The target is the bacterial large ribosomal subunit protein uL29: MKTKDKKALHGKTLQELNAQLLEARNELHSLKLDKSLIKLKNTRSIFEKRKEIAQILTIIKIKEPPAGGQGK

The starting design is a 79-residue minibinder: SHYPYYIDDSEVINAIRELYEEIIIETDGIKEKIDALEDAKDLLNEFLEEYPKSEKSKIEIEIILNNIDKDLKELKKLQ

In silico complex, binder last:
Amino acid sequence: MKTKDKKALHGKTLQELNAQLLEARNELHSLKLDKSLIKLKNTRSIFEKRKEIAQILTIIKIKEPPAGGQGK
Amino acid sequence: SHYPYYIDDSEVINAIRELYEEIIIETDGIKEKIDALEDAKDLLNEFLEEYPKSEKSKIEIEIILNNIDKDLKELKKLQ
């Protein structure tokens, strides 16, 4: 994800990030299905979606408060 | 609450491992692999910088970084 897109993710709430994560995972599933059906023209789209998911997860970890048991 | 906002370090590390494996298996072209591996390395370094990790997580991250660095070294020889 580009620096501009990363900055936008930092501005989102945990609720918004979790909703975006769910949508990204659904989109990844659809892209993988398209690839298996030989309908996917741009295979880099799977890479970009996996990158987006990893970035969202990282920012969720940054925004999580340290609650009981966290940190090990 | 209904939705847990705790994400284990392993979920982030696994997402990056899957990204790395996607690059190795599915990306065609030496330049394209190099670019994608550098992106994955940047993500992993960002994860390392954003908050402290357990020793187990640091080891897992270091393994993936070593693999990326080895692959980058070999791919850059082919250019």
């Amino acid at each position: 994800m580009k620096t501009k897109d990363k900055k936008a993710l930092h501005g989102k709430t945990l609720q918004e990030l979790n909703a975006q994560l769910l949508e990204a995972r659904n989109e990844l599933h659809s892209l993988k299905l398209d690839k298996s059906l030989i309908k996917l023209k741009n295979t880099r789209s799977i890479f970009e979606k996996r990158k987006e998911i990893a970035q969202i997860l990282t920012i969720i970890k940054i925004k999580e408060p340290p609650a009981g048991g966290q940190g090990k | 609450s209904h939705y847990p906002y705790y994400i284990d370090d392993s979920e982030v590390i696994n997402a990056i491992r899957e990204l790395y494996e996607e690059i190795i298996i599915e990306t065609d072209g030496i330049k394209e692999k190099i670019d994608a591996l550098e992106d994955a390395k940047d993500l992993l370094n960002e994860f390392l910088e954003e908050y402290p990790k357990s020793e187990k997580s640091k080891i897992e991250i270091e393994i993936i970084l070593n693999n990326i660095d080895k692959d980058l070294k070999e791919l850059k020889k082919l250019q």

The site is mostly helical. Target residues Phe47, Ala54, Leu57 and Ile62 offer nonpolar surface, interspersed with polar Gln55 and Thr58 and basic residues such as Lys6, Arg44, Arg50 and Lys51. The binder meets them with two helices and adjoining loops.

All structures and outcomes here are computed, and none is confirmed by experiment. Each variant carries mutations in the binder and is compared with its parent, the best design so far.

## Variant 1: position 47

The phenylalanine 47 to glutamine variant is likely to bind far more avidly than the starting design. The phenylalanine rests against target Thr58, and glutamine keeps that contact while adding a hydrogen bond, suggesting that an amide suits this hydroxyl better than a ring does. Elsewhere, binder Glu11 gains a salt bridge to target Arg25. This variant becomes the parent.

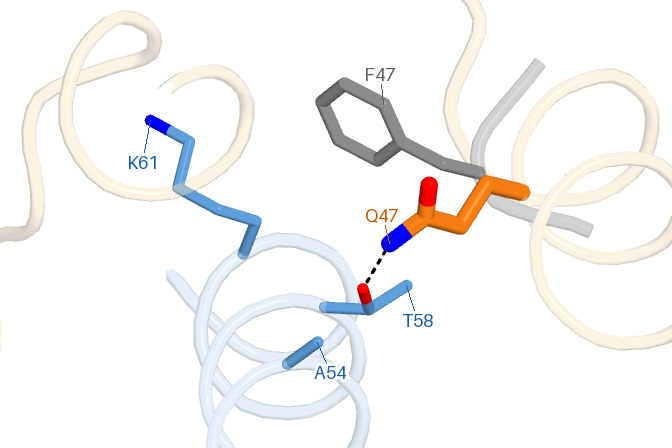
Phenylalanine 47 to glutamine, with the old side chain gray, the new one orange, and target Ala54, Thr58 and Lys61 blue. In every panel, a dashed line is a polar contact in that particular model; the text counts only contacts that most of the models share.

## Variant 2: positions 43 and 53

With leucine 43 to threonine and lysine 53 to phenylalanine in place, predicted binding is better than the parent's. Leucine lies against target Gln55, whereas threonine also meets target Lys51. Binder Phe53 grazes target Thr58, where lysine has no stable contact. Either mutation could supply the gain, and both are carried forward.

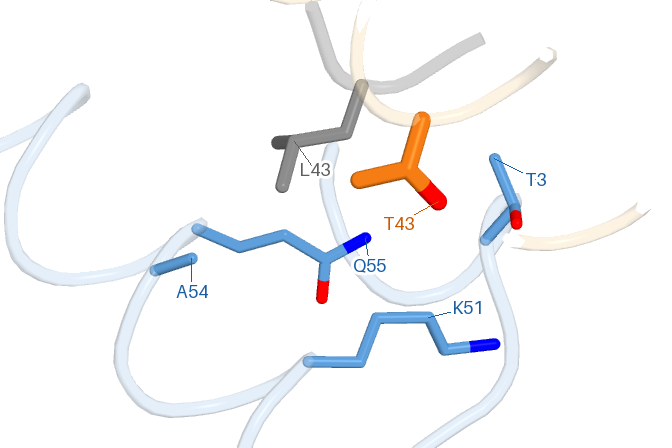
Leucine 43 to threonine beside target Lys51, Ala54 and Gln55.

## Variant 3: positions 22 and 23

Incorporating glutamate 22 to isoleucine and isoleucine 23 to tyrosine is expected to reduce affinity sharply. In the parent, Glu22 forms a salt bridge with target Arg50, and both binder residues lie against target Phe47. The variant cannot be placed reliably on the target, so its contacts offer no explanation. The parent stays.

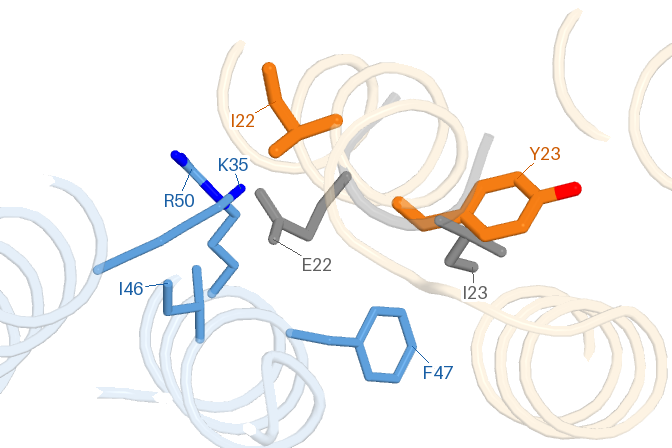
Glutamate 22 to isoleucine and isoleucine 23 to tyrosine, with target Ile46, Phe47 and Arg50.

## Variant 4: positions 11 and 18

The modelled effect of glutamate 11 to arginine with glutamate 18 to serine is much weaker binding. Binder Arg11 puts a positive charge near target Arg25 in place of a salt bridge. Binder Ser18 still touches target Arg50 but cannot pair with its charge as glutamate does. Both mutations plausibly suit this basic surface poorly, and neither is kept.

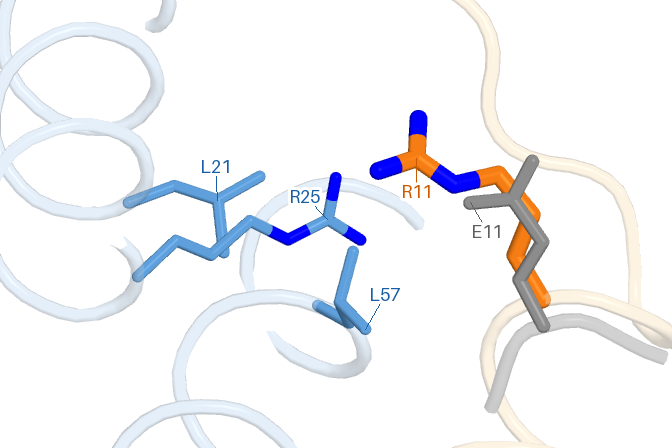
Glutamate 11 to arginine near target Leu21, Arg25 and Leu57.

## Variant 5: positions 4 and 50

By the model's reckoning, proline 4 to tyrosine with glutamate 50 to phenylalanine makes a far weaker binder. Position 4 loses only a faint contact with target Asn18. Position 50 gives up the parent's salt bridge to target Lys6 for a ring that merely brushes target His10 and Ile62, which seems the costlier exchange. Both mutations are dropped.

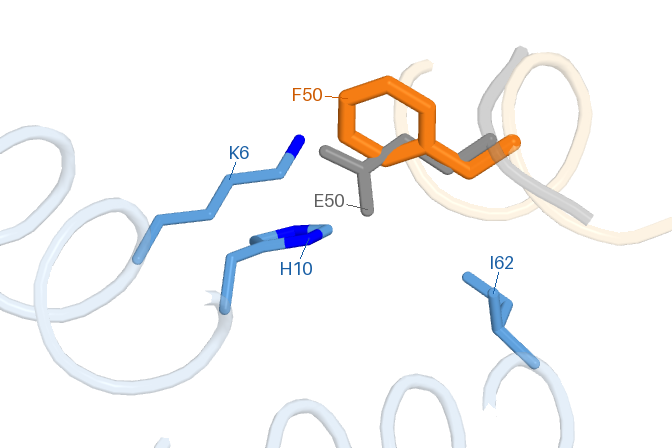
Glutamate 50 to phenylalanine near target Lys6, His10 and Ile62.

## Variant 6: positions 16 and 50

Isoleucine 16 to tyrosine with glutamate 50 to tryptophan is likely to be highly detrimental to binding. Tyrosine meets target Ala54 more fully than isoleucine does, and tryptophan leans on target His10 instead of pairing with Lys6. The binder shifts, and its Asp9 loses a salt bridge to target Lys61. The new packing apparently fails to repay these losses, so the parent stands.

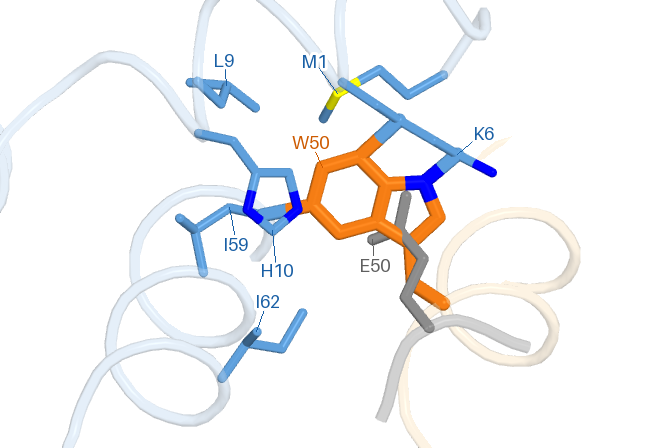
Glutamate 50 to tryptophan near target Lys6, His10 and Ile62.

## Variant 7: positions 22 and 23

The variant with glutamate 22 to aspartate and isoleucine 23 to tryptophan is likely to bind far less avidly than the parent. Aspartate keeps the salt bridge to target Arg50 but no longer reaches target Ile46 or Phe47. Tryptophan, like isoleucine, contacts that phenylalanine, while binder Glu26 loses its pairing with target Lys35. Bulk at position 23 may be responsible, and the pair is discarded.

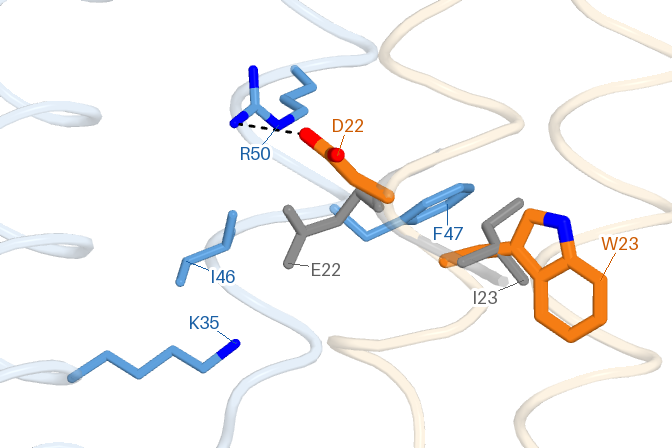
Glutamate 22 to aspartate and isoleucine 23 to tryptophan, with target Lys35, Ile46, Phe47 and Arg50.

## Variant 8: positions 39 and 46

With aspartate 39 to arginine and glutamate 46 to leucine in place, the target is predicted to be engaged far less well. The parent's Asp39 forms salt bridges with target Arg44 and Lys51, whereas its Glu46 only skims target Lys6. Repulsion at position 39 is a reasonable suspect, although the variant yields no dependable binding arrangement to inspect. Neither mutation is retained.

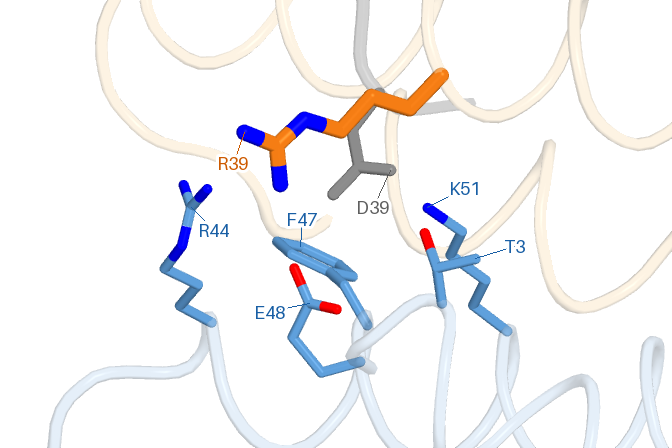
Aspartate 39 to arginine near target Arg44, Phe47, Glu48 and Lys51.

## Variant 9: positions 47 and 50

Incorporating glutamine 47 to asparagine and glutamate 50 to leucine greatly lowers computed affinity. The shorter amide still hydrogen bonds to target Thr58 but loses glutamine's bond to the backbone of target Ala54. Leucine trades the salt bridge with target Lys6 for contact with target Ile62. Either lost polar interaction could matter, and the parent is unchanged.

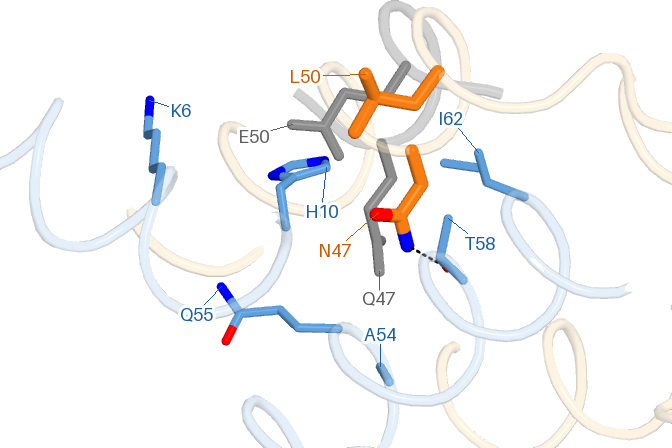
Glutamine 47 to asparagine and glutamate 50 to leucine, with target Lys6, Ala54, Thr58 and Ile62.

## Variant 10: positions 50 and 53

What glutamate 50 to arginine and phenylalanine 53 to proline do to predicted binding is reduce it severely. Arginine cannot replace the salt bridge to the similarly positive target Lys6, and it hardly reaches target His10. Proline loses the ring's light touch on target Thr58 and may also constrain the binder's loop. Both are set aside.

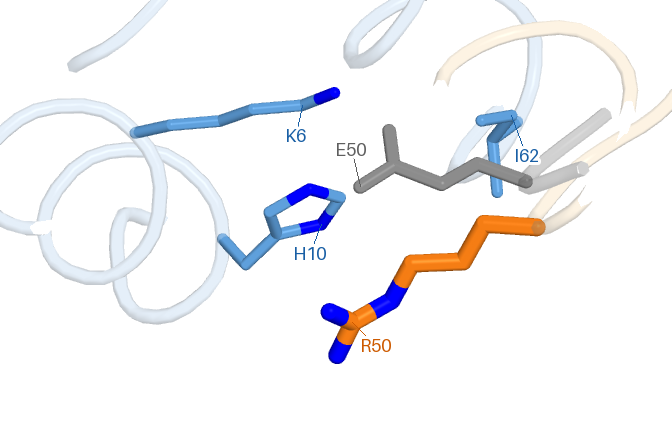
Glutamate 50 to arginine near target Lys6, His10 and Ile62.

## Variant 11: positions 24 and 35

As modelled, isoleucine 24 to valine with aspartate 35 to glutamate gives about as good a binder as the parent. Neither side chain at position 24 has a lasting target contact, and either acid at 35 only grazes target Arg44. Such conservative mutations at the margins probably disturb little. They are not carried forward.

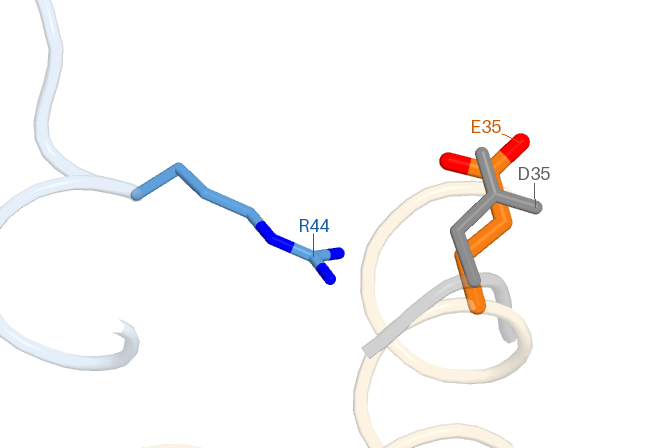
Aspartate 35 to glutamate beside target Arg44.

## Variant 12: positions 3 and 7

Tyrosine 3 to glutamate with isoleucine 7 to leucine is likely to be roughly neutral for binding. Position 3 has no stable target contact before or after. Leucine, however, loses isoleucine's packing against target Leu57, Ile60 and Lys61, along with backbone hydrogen bonds to target Lys61 and Glu64. These contacts may therefore contribute less than their appearance suggests. The parent remains.

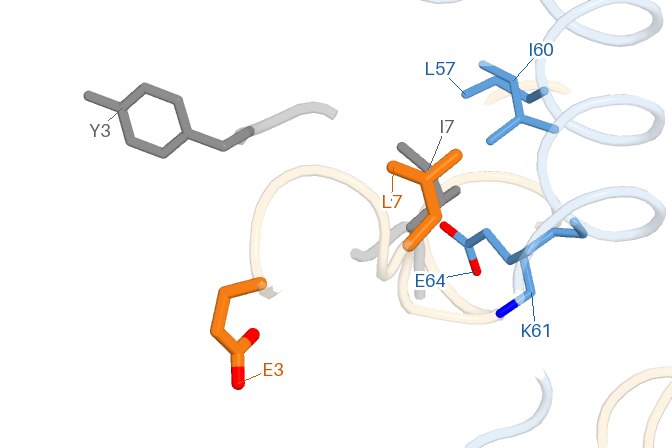
Isoleucine 7 to leucine and tyrosine 3 to glutamate, with target Leu57, Ile60, Lys61 and Glu64.

## Variant 13: position 16

The isoleucine 16 to tyrosine variant is likely to bind much less avidly than the parent. A glancing contact with target Ala54 becomes firmer, but binder Gln47 loses its hydrogen bond to that residue's backbone, and binder Asp39 leaves target Phe47. The ring may crowd the interface, and it is rejected. Its cost alone also means that variant 6 cannot be blamed simply on position 50.

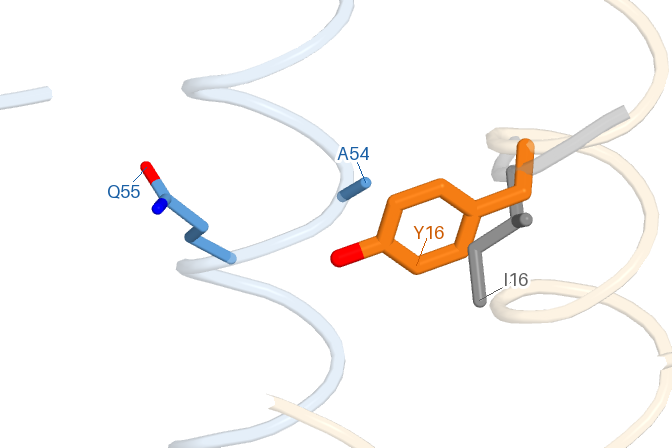
Isoleucine 16 to tyrosine beside target Ala54 and Gln55.

## Variant 14: position 53

With phenylalanine 53 to tyrosine in place, the target is expected to be engaged about as well as by the parent. Phenylalanine only brushes target Thr58, while tyrosine settles against it and adds a hydrogen bond. That bond may do little more than replace one to water. The parent keeps Phe53.

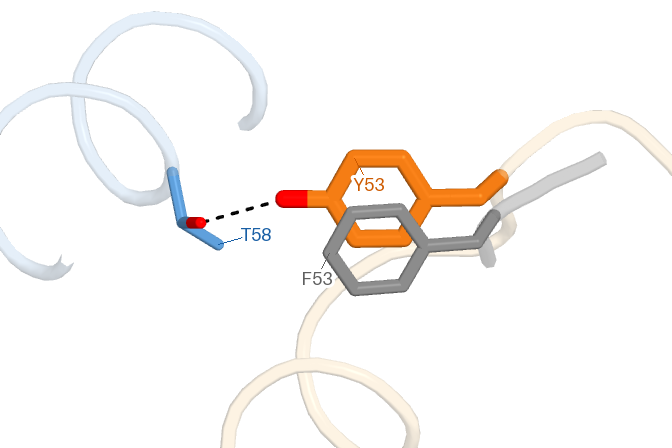
Phenylalanine 53 to tyrosine beside target Thr58.

## Variant 15: positions 23 and 46

Incorporating isoleucine 23 to phenylalanine and glutamate 46 to histidine is predicted to cut affinity steeply. Histidine loses a faint contact with target Lys6. Position 23 still meets target Phe47, but binder Glu22 comes away from target Ile46 and Phe47, and binder Glu26 switches from target Lys35 to Arg50. A ring at 23 again may unsettle its neighbors, though it is not tested alone. The pair is dropped.

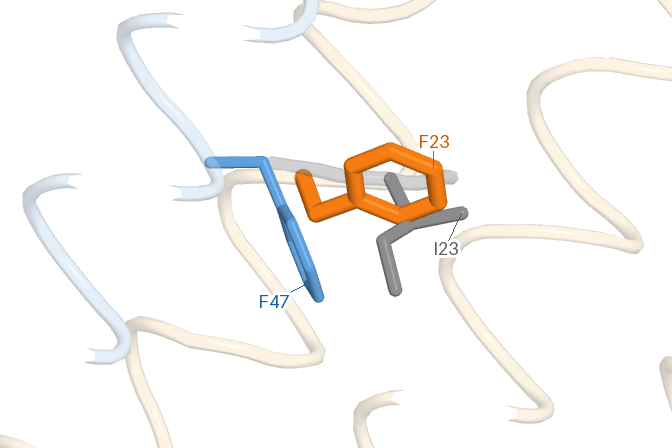
Isoleucine 23 to phenylalanine beside target Phe47.

## Variant 16: positions 9 and 39

The computed effect of aspartate 9 to leucine with aspartate 39 to lysine is a large loss of binding. The parent's Asp9 pairs with target Lys61, and its Asp39 with target Arg44 and Lys51. Removing one negative charge and reversing the other plausibly spoils that attraction, but the variant's placement is too uncertain to tell. Neither mutation is kept.

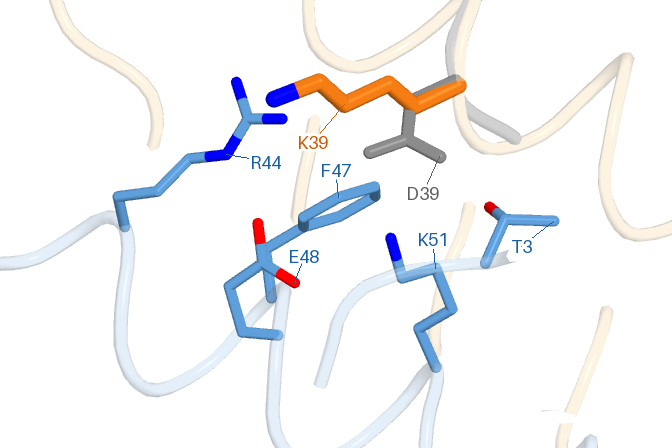
Aspartate 39 to lysine, laid onto the parent's pose, with target Arg44, Phe47, Glu48 and Lys51.

## Variant 17: positions 50 and 51

By the model's estimate, glutamate 50 to threonine with tyrosine 51 to glutamate makes a much weaker binder. Threonine hydrogen bonds to target Lys6, while binder Glu51 takes over the salt bridge and bonds to target His10. Glu51 keeps tyrosine's contact with target Ile62 but not Lys61. Relocating the acid apparently cannot substitute for the original acid and ring, and the parent stays.

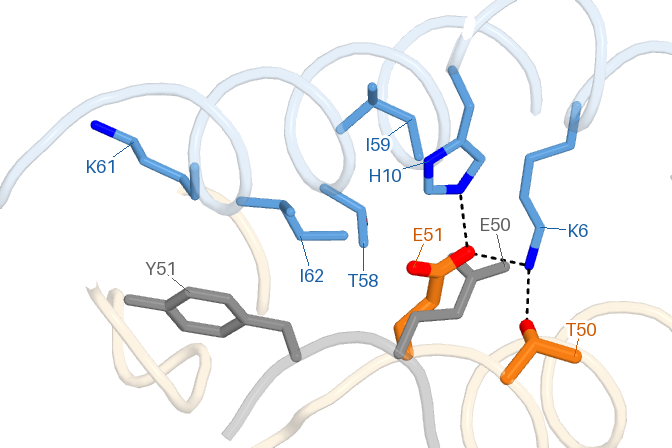
Glutamate 50 to threonine and tyrosine 51 to glutamate, with target Lys6, His10, Lys61 and Ile62.

## Variant 18: positions 22 and 43

Glutamate 22 to glycine with threonine 43 to phenylalanine is likely to be beneficial for binding. Phenylalanine keeps threonine's contacts with target Lys51 and Gln55 and extends to Ala54. Glycine surrenders glutamate's packing and its salt bridge to target Arg50, but the binder shifts and its Glu26 pairs with that arginine instead. Binder Asp8 and Glu11 also take over contacts with target Lys61 and Leu57 from binder Ile7. The gain could come from the ring, the shift or both, and both mutations are kept.

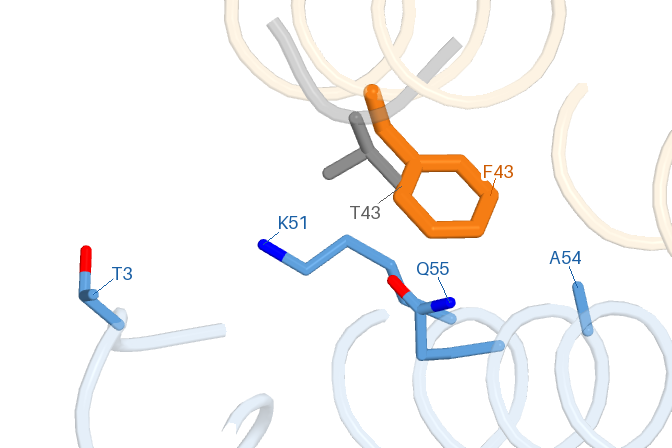
Threonine 43 to phenylalanine beside target Lys51, Ala54 and Gln55.

## The resulting design

Variant 18 ranks highest, with predicted binding far better than the start's, from which it differs by Gly22, Phe43, Gln47 and Phe53: SHYPYYIDDSEVINAIRELYEGIIIETDGIKEKIDALEDAKDFLNEQLEEYPFSEKSKIEIEIILNNIDKDLKELKKLQ

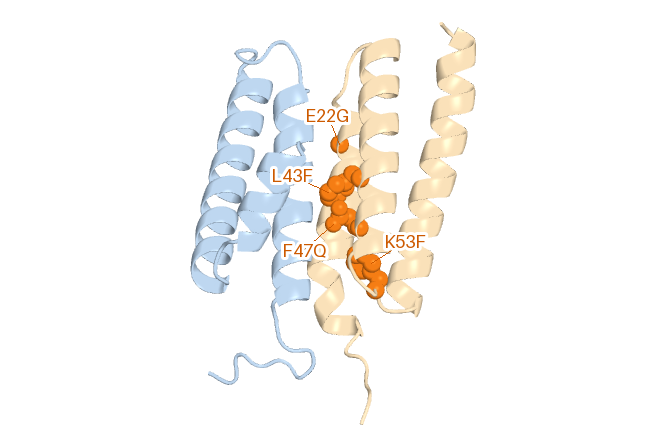
The whole final complex, with the target pale blue, the binder pale orange and side chains that differ from the start as orange spheres.

## What the target wants

The predictions favor a nonpolar core edged with acids. Binder Leu19, Ile23, Ala36 and Ala40 gather around target Phe47, binder Ala15 and Phe43 cover target Ala54, and binder Val12 and Tyr51 meet target Leu57 and Ile62, respectively. The clearest single gain is polar: glutamine at binder position 47, hydrogen bonding to target Thr58.

Acids are favored at binder positions 11, 39 and 50, facing target Arg25, Arg44 and Lys6, although that evidence comes from paired mutations. The acid at 22 appears dispensable when Phe43 is present and Glu26 reaches target Arg50.

The predictions argue against tyrosine at binder position 16 and, less directly, against aromatic rings at 23, positive charges at 11 or 39, and replacing the glutamate at 50.